Q: A phenylalanine juts from the edge strand of this target, a TonB-dependent receptor-like beta-barrel domain-containing protein from Cyanophyceae.

The target sequence: MDTGLELTEPSKVTEYELGFRGNFDNVQFTVSGFFNYSDNGSSLTPNEETGLLELERSPQRIYGVEASLNWQPSQAWLIGTTFGWSEGENDPEDDGDFLPLNSGEIPPWSLTAFVENETLPGWRNRLRFSYVGDRETAFDEGVDGFPIESYLLVDLISRVSIGAGELQIGVENLFNNQYFPASSQFLGGTSNPNIPDFPFDENFRAGRGTTLSVLYSVDW

The starting 89-residue minibinder: GGKIEIELEIKEDEVDFNFYYEDDGDILEIDLDIEIIYDGDDVKFEFDLDIDIETDDPVDLDVDIEVSNNSFYFEVKYNNFSVWLKIRQ

Co-folded model of the target and the binder:
């Protein structure tokens, strides 16, 4: 009996990474790229002629670029940035036709940045930008139910030394942007057969509007 | 002016990495050749590394190479700059 369940072919995952880093007086940066490939995804299916189980391959590849930067142009200013982009495909029928992975497995590209200033001694203010890019390839190929639409969030964070401690005041989503997080957008494009009358809004939830936070901390 | 040139060639049984950096007459060149040897379920790595530096200034150079079954890691730190390459099978 040949069941196709041979254990002589272990899972093979190949990973490559190449990166560059600089560390200068007031600048640190990193840029790297990666590539991952697996040729040994497996599933069991019945052979139509014999009824025996057979292993089928489901090759997968994921790749991308990541970067970061920290820059202090003066004692009073700090600038930071991070960037991430990735993509991935698989061949679920093992026929050489690769399809994009869904947006639950591959996030959209993103860019974060902040500018921080010491306005007065012991008082620092940071403006933070968080941008999540769109991703339409999986939708265009019929893998996602909805395309992922981009959005921008802006946050303001103020830190003040008061007494022996520090007061932090944060305003998240400063401009009260109406948005759906990328994960919510992905889930909104899926169905739940176990809850057929489940409200659509539980899978498709808007992000939080403007939110104020306050924290005071002391070390002793 | 400065210049950076990067070349990475990946084949089934070898990886060739070349890195060239030039700034104001200072030169760093890295030539790394990796051979991938398949032994049943295991993967082994052999390598040749050549680093050329041309400068009148003192150099802070640190090279870290970590090789094991199925894993190769290479990093060169040259003054304020570093380059790394990682392979895992």
């Amino acid at each position: 009996m040949d069941t196709g369940l041979e254990l002589t072919e272990p899972s093979k995952v190949t990973e490559y990474e190449l990166g560059f880093r600089g560390n200068f007086d007031n600048v640190q940066f990193t840029v790297s790229g990666f590539f991952n490939y697996s040729d040994n995804g497996s599933s069991l299916t019945p052979n139509e002629e014999t009824g025996l189980l057979e292993l089928e391959r489901s090759p997968q590849r994921i790749y991308g670029v990541e970067a970061s930067l920290n820059w202090q142009p003066s004692q009073a200013w700090l600038i930071g940035t991070t960037f991430g982009w990735s993509e991935g495909e698989n061949d679920p029928e093992d026929d050489g036709d690769f399809l994009p992975l869904n947006s639950g497995e591959i996030p959209p590209w993103s860019l974060t940045a902040f500018v921080e200033n010491e306005t007065l001694p012991g008082w620092r203010n940071r403006l933070r930008f968080s941008y999540v890019g769109d991703r339409e390839t999986a939708f265009d190929e019929g893998v996602d139910g909805f395309p992922i639409e981009s959005y921008l969030l802006v946050d303001l964070i103020s830190r003040v030394s008061i007494g022996a401690g520090e007061l932090q005041i944060g305003v998240e989503n400063l401009f009260n942007n109406q948005y759906f997080p990328a994960s919510s957008q992905f889930l909104g494009g899926t169905s739940n057969p176990n809850i057929p009358d489940f409200p659509f809004d539980e899978n498709f939830r808007a992000g939080r509007g403007t939110t104020l936070s306050v924290l005071y901390s002391v070390d002793w | 002016g400065g210049k950076i040139e990067i070349e990475l060639e990946i084949k089934e049984d070898e990886v060739d990495f070349n890195f060239y950096y030039e700034d104001d007459g200072d030169i760093l060149e890295i030539d790394l050749d990796i051979e991938i040897i398949y032994d049943g379920d295991d993967v082994k790595f052999e390598f040749d590394l050549d680093i050329d530096i041309e400068t009148d200034d003192p150099v802070d150079l640190d090279v870290d190479i970590e090789v094991s079954n199925n894993s190769f890691y290479f990093e060169v730190k040259y003054n304020n700059f570093s380059v790394w390459l990682k392979i895992r099978q």

How do they meet?

A: Every structure and binding effect here is a computer prediction, not a measurement. The binder's last strand pairs with the target's edge, from Glu15 to Asn23. Hydrophobic binder side chains cover the target's Tyr16, Leu18 and Phe20, while its Glu15, Glu17 and Arg21 point the other way.

Q: The first round makes D41Q+Q89E in the binder. Asp41 has no steady contact, and Gln89 hydrogen-bonds to the target's Thr14. What happens?

A: Predicted binding is unchanged, so the starting design remains the parent, the best so far. Gln41 stays clear, and Glu89 hydrogen-bonds to Thr14 and Tyr16.

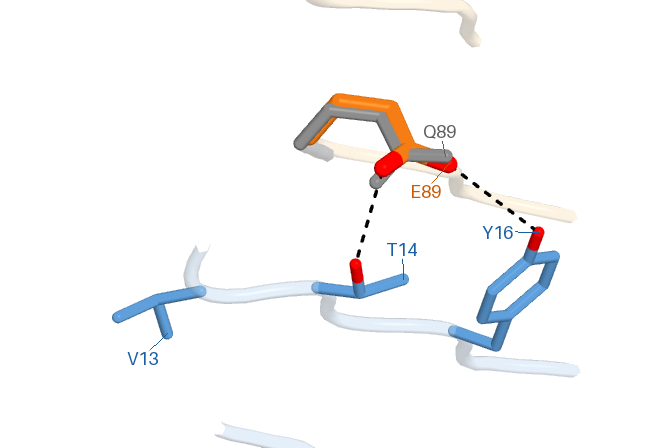
Q89E near target Val13, Thr14 and Tyr16, with the old side chain gray, the new orange and target residues blue. The close-ups each come from a single predicted structure, whose polar contacts are dashed; some don't hold up in repeat predictions, and the text doesn't count them.

Q: And F17M+K86M? The binder's Phe17 rests on target Leu18, and Lys86 pairs its backbone with Glu17.

A: The model sees no real difference. Met17 only grazes Leu18, while Met86 keeps the backbone bond, which needs no lysine.

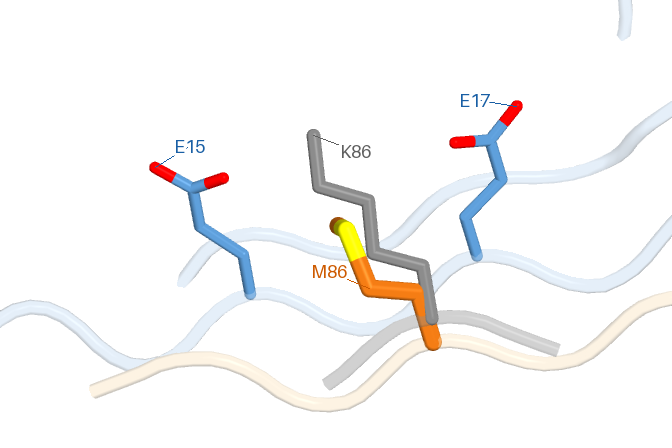
K86M beside target Glu15 and Glu17.

Q: Next is W84D+Q89L. Trp84 hydrogen-bonds to target Glu17, pairs with Gly19 and lies across Phe20, Arg21, Thr30 and Ser32; Gln89 bonds to Thr14.

A: Predicted binding holds. Asp84 retains only the Gly19 contacts and brings a like charge near Glu17, which a new Lys86–Glu17 salt bridge may offset. Leu89 leans on Thr14 and Tyr16.

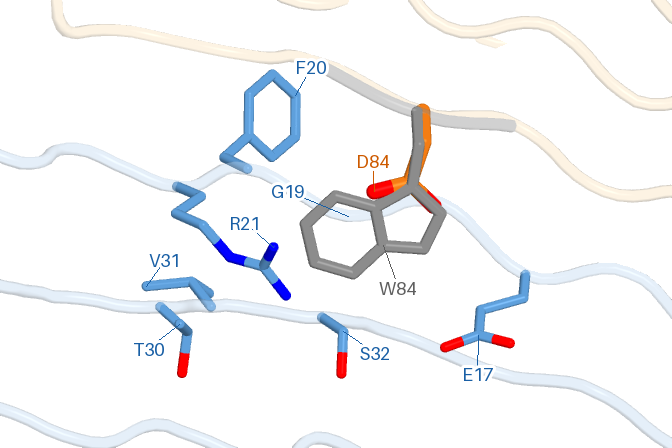
W84D with target Glu17, Gly19, Phe20, Arg21, Thr30 and Ser32.

Q: What about I10V+S82D? Ile10 touches target Tyr16, and Ser82 pairs with the backbone of Arg21.

A: Binding is expected to stay level. Val10 still reaches Tyr16, and Asp82 adds a salt bridge to Arg21, perhaps too exposed to water to count for much.

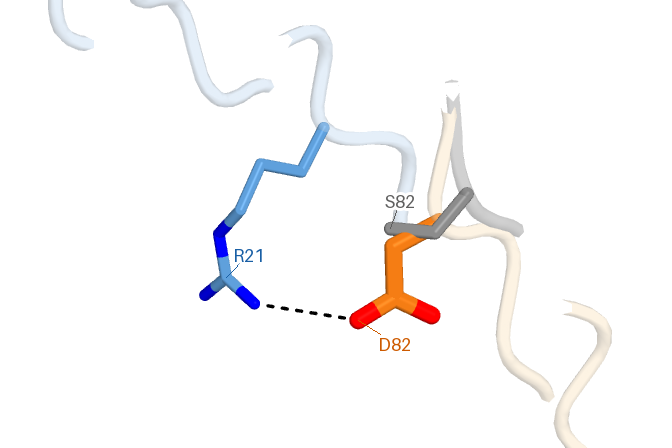
S82D beside target Arg21.

Q: K86P+Q89N replaces the lysine paired with target Glu17 and the glutamine bonded to Thr14. The result?

A: This is predicted to weaken binding greatly, leaving no reliable pose. Proline is the likely cause, since it lacks the backbone NH used in strand pairing, though the two substitutions are not separated.

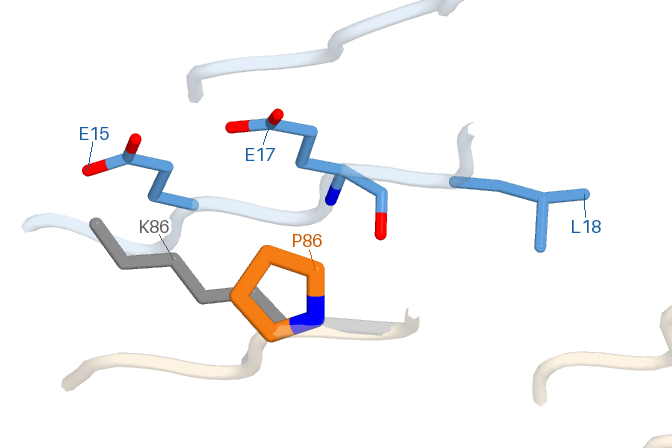
K86P laid onto the parent's pose, near target Glu15, Glu17 and Leu18.

Q: In I36V+F81L, the outgoing Ile36 brushes target Tyr16, and Phe81 sits against Phe20 and Phe29.

A: Little changes in predicted binding. Val36 loses touch and Leu81 turns to target Phe24, apparently an adequate hydrophobic alternative.

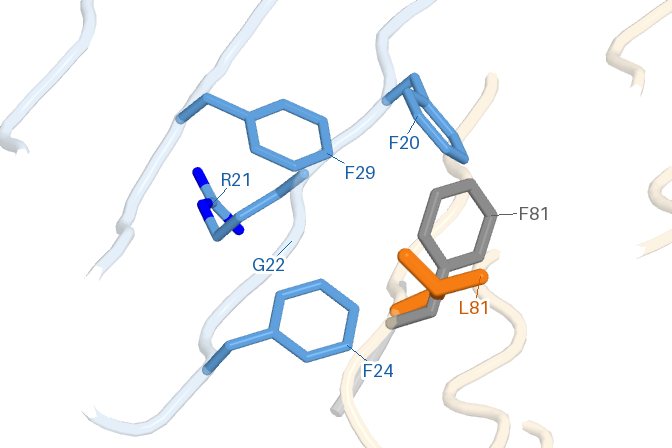
F81L among target Phe20, Arg21, Gly22, Phe24 and Phe29.

Q: How about I10S+V83N, where Ile10 covers target Tyr16 and Val83 covers Phe20?

A: The pair is predicted to weaken binding severely, and the model cannot place the binder with confidence. Polar groups probably pay heavily for burial against these rings; either substitution, or both, could be responsible.

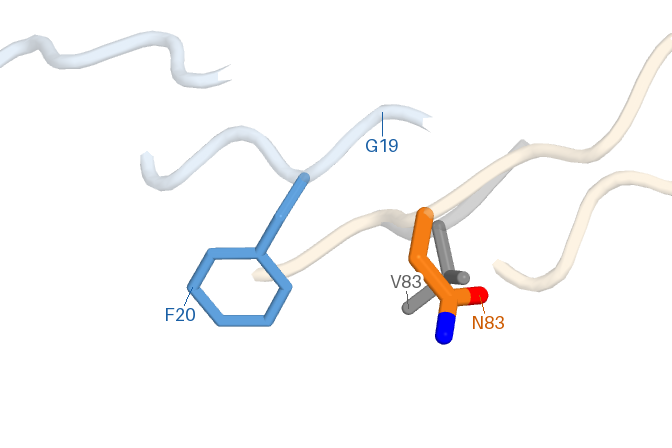
V83N beside target Gly19 and Phe20.

Q: Then I6V+F81H. Both old residues touch target Phe20, and Phe81 also meets Phe29.

A: Computed binding is much the same. Val6 skims Leu18, and binder Ile4 steps in on Phe20. His81 lies along Gly22 to Phe24 and hydrogen-bonds to the Asn23 backbone, possibly compensating as binder Asn80 loses its pairing there.

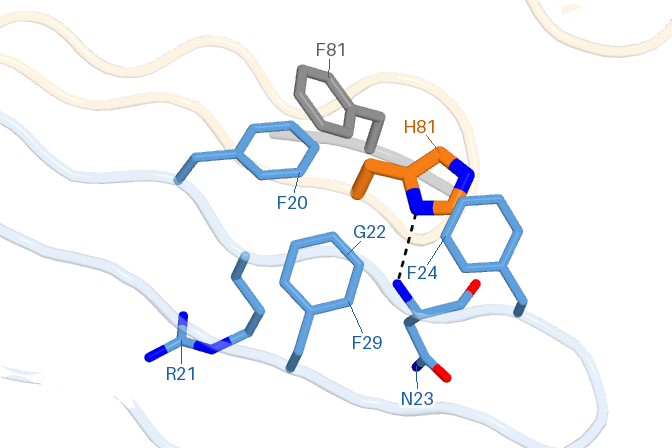
F81H with target Phe20 to Phe24 and Phe29.

Q: F17G+L85M changes two binder residues that lie on target Leu18. What follows?

A: No appreciable shift is predicted. Gly17 makes no contact, but Met85 stays on Leu18, joined by the binder's Ile6 and Phe19. Neighbors seem able to fill the gap.

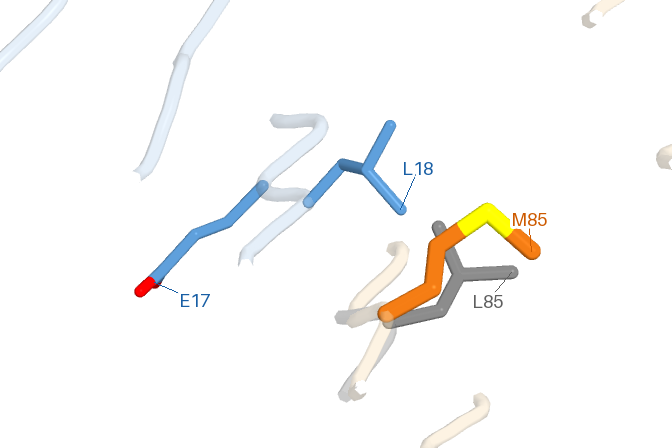
L85M beside target Glu17 and Leu18.

Q: And F81D+S82G? Phe81 contacts target Phe20 and Phe29, and Ser82 pairs with Arg21.

A: Together they are predicted to weaken binding drastically, with no trustworthy pose. Unlike leucine or histidine, aspartate puts a full negative charge among the phenylalanines, and flexible glycine may loosen the strand as well.

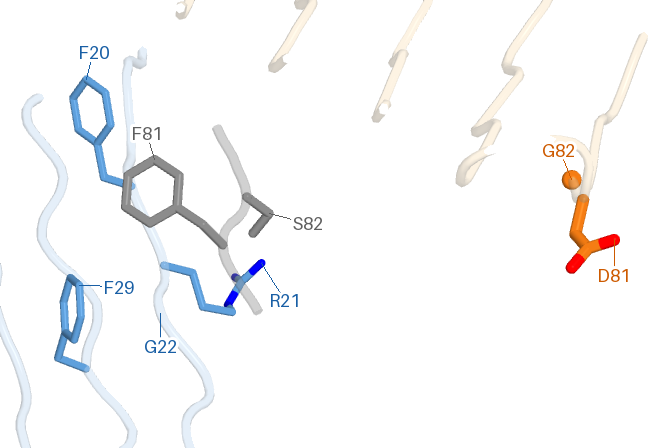
F81D+S82G laid onto the parent's pose, near target Phe20, Arg21, Gly22 and Phe29.

Q: E75T+F81W alters that same phenylalanine, along with Glu75, which forms a salt bridge with target Arg21.

A: The prediction stays about even. Thr75 gives up the bridge, which looks dispensable, and Trp81 settles against Phe24 and Phe29.

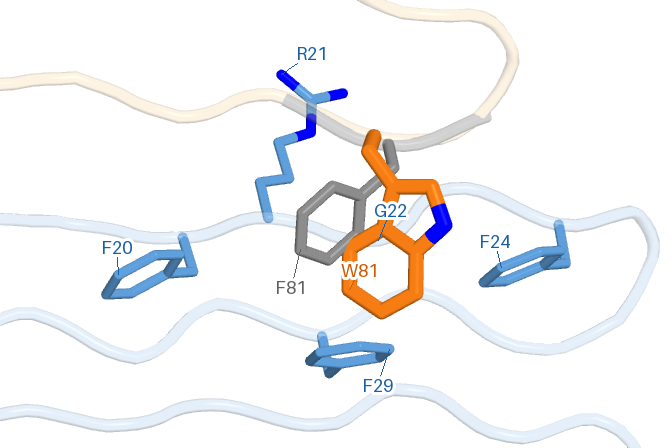
F81W among target Phe20, Arg21, Gly22, Phe24 and Phe29.

Q: What of E75D+L85Y? Glu75 bridges to target Arg21, and Leu85 rests on Leu18.

A: That is predicted to weaken binding. Asp75 misses Arg21, and although Tyr85 still meets Leu18, the binder's Ile6, Ile10 and Phe17 all lose their contacts. Since losing the bridge was tolerated with Thr75, the bulky tyrosine is the likelier cause, perhaps wedging the hydrophobic faces apart.

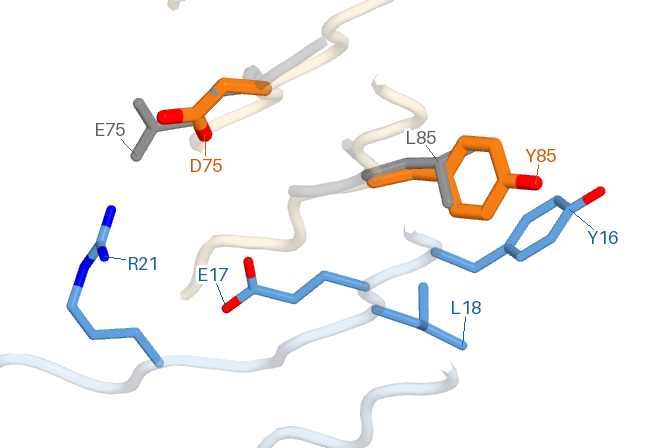
E75D+L85Y with target Tyr16, Glu17, Leu18 and Arg21.

Q: Now V83I+K86S. Val83 touches target Phe20, and Lys86 pairs with Glu17.

A: This combination is predicted to strengthen binding and becomes the parent. Ile83 stays on Phe20, Ser86 keeps the backbone bond, and binder Arg88 gains a salt bridge to Glu15. That bridge also appears in rounds without a gain, so isoleucine's extra carbon may matter more, but neither substitution is tested alone.

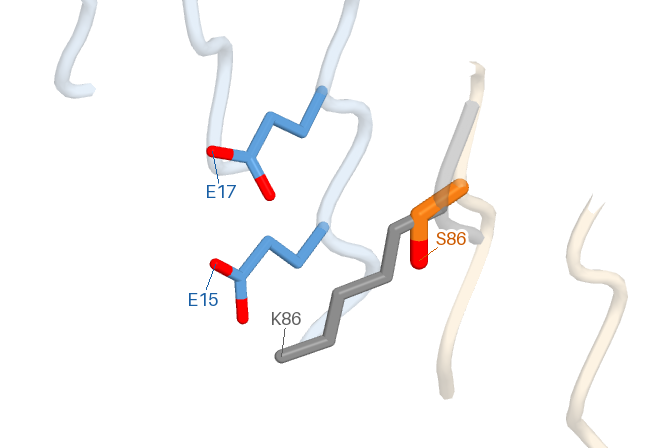
K86S beside target Glu15 and Glu17.

Q: On that parent, what does G2L+Y21M do? Neither Gly2 nor Tyr21 has a steady target contact.

A: It is predicted to strengthen binding further and is carried forward too. Leu2 remains clear of the target, but Met21 reaches Phe20, as do the binder's Ile4 and Phe81. Flexible methionine plausibly helps enclose the ring, though Leu2 could contribute indirectly.

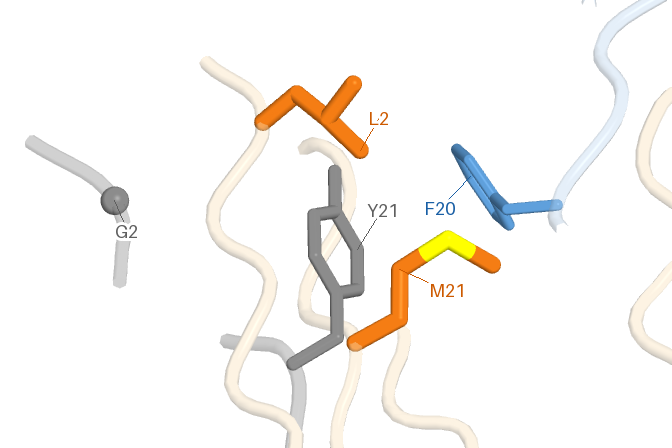
G2L+Y21M, shown with target Phe20.

Q: And D26N+I53Y, where both old residues are out of contact with the target?

A: Predicted binding matches the parent's. The replacements also stay off the interface, which probably explains it.

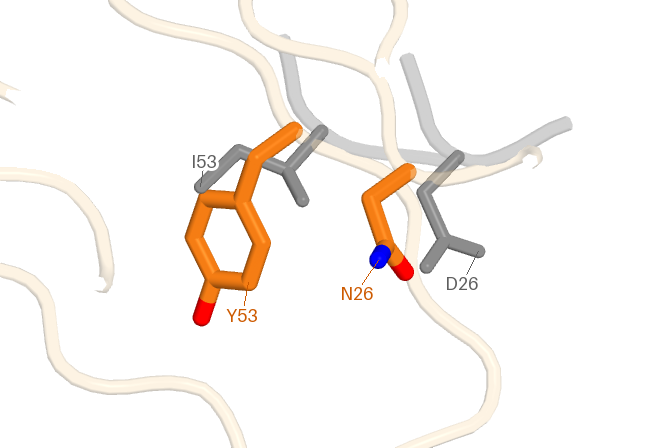
D26N+I53Y, with no target residue close enough to draw.

Q: In V43T+R88K, Val43 makes no target contact, while Arg88 has a backbone bond and a salt bridge to Glu15.

A: Binding is predicted to hold steady, so the parent stays. Thr43 makes no contact either, and Lys88 keeps the pairing without the bridge, again suggesting that the backbone matters more than the charge.

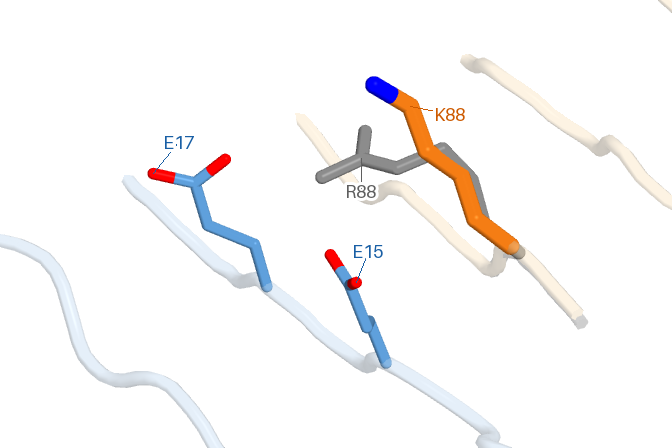
R88K beside target Glu15 and Glu17.

Q: Which design is best overall?

A: The one carrying G2L+Y21M+V83I+K86S, which has a confidently modelled interface and is predicted to bind far better than the start.

Its sequence: GLKIEIELEIKEDEVDFNFYMEDDGDILEIDLDIEIIYDGDDVKFEFDLDIDIETDDPVDLDVDIEVSNNSFYFEVKYNNFSIWLSIRQ

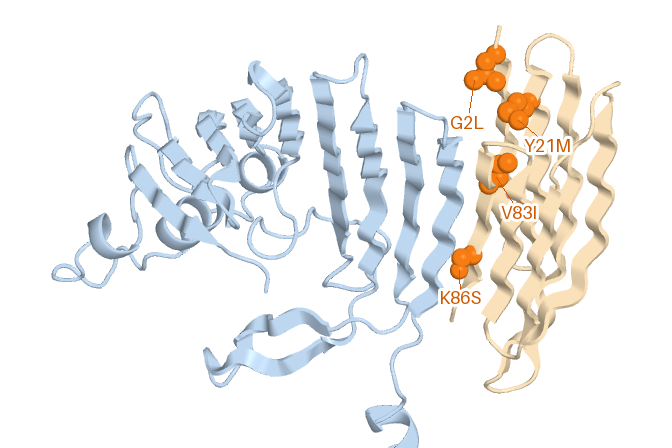
The final complex, with the target pale blue, the binder pale orange and the changed side chains as orange spheres.

Q: So what does this target want from a binder?

A: The predictions favor an unbroken strand, with binder positions 80, 82, 84, 86 and 88 pairing their backbones along the target's edge. Side chains at 82 through 88 in that series can vary, and extra salt bridges bring no clear benefit.

On the other face, they favor close hydrophobic cover: Ile83, Met21, Ile4 and Phe19 around target Phe20, leucine or methionine at 85 on Leu18, and Ile87 with isoleucine or valine at 10 on Tyr16. Position 81 accepts leucine, histidine or an aromatic hydrophobe near Phe24. Judging from paired substitutions, avoid proline at 86, glycine at 82, aspartate at 81, polar residues at 10 and 83, and a side chain as bulky as tyrosine at 85.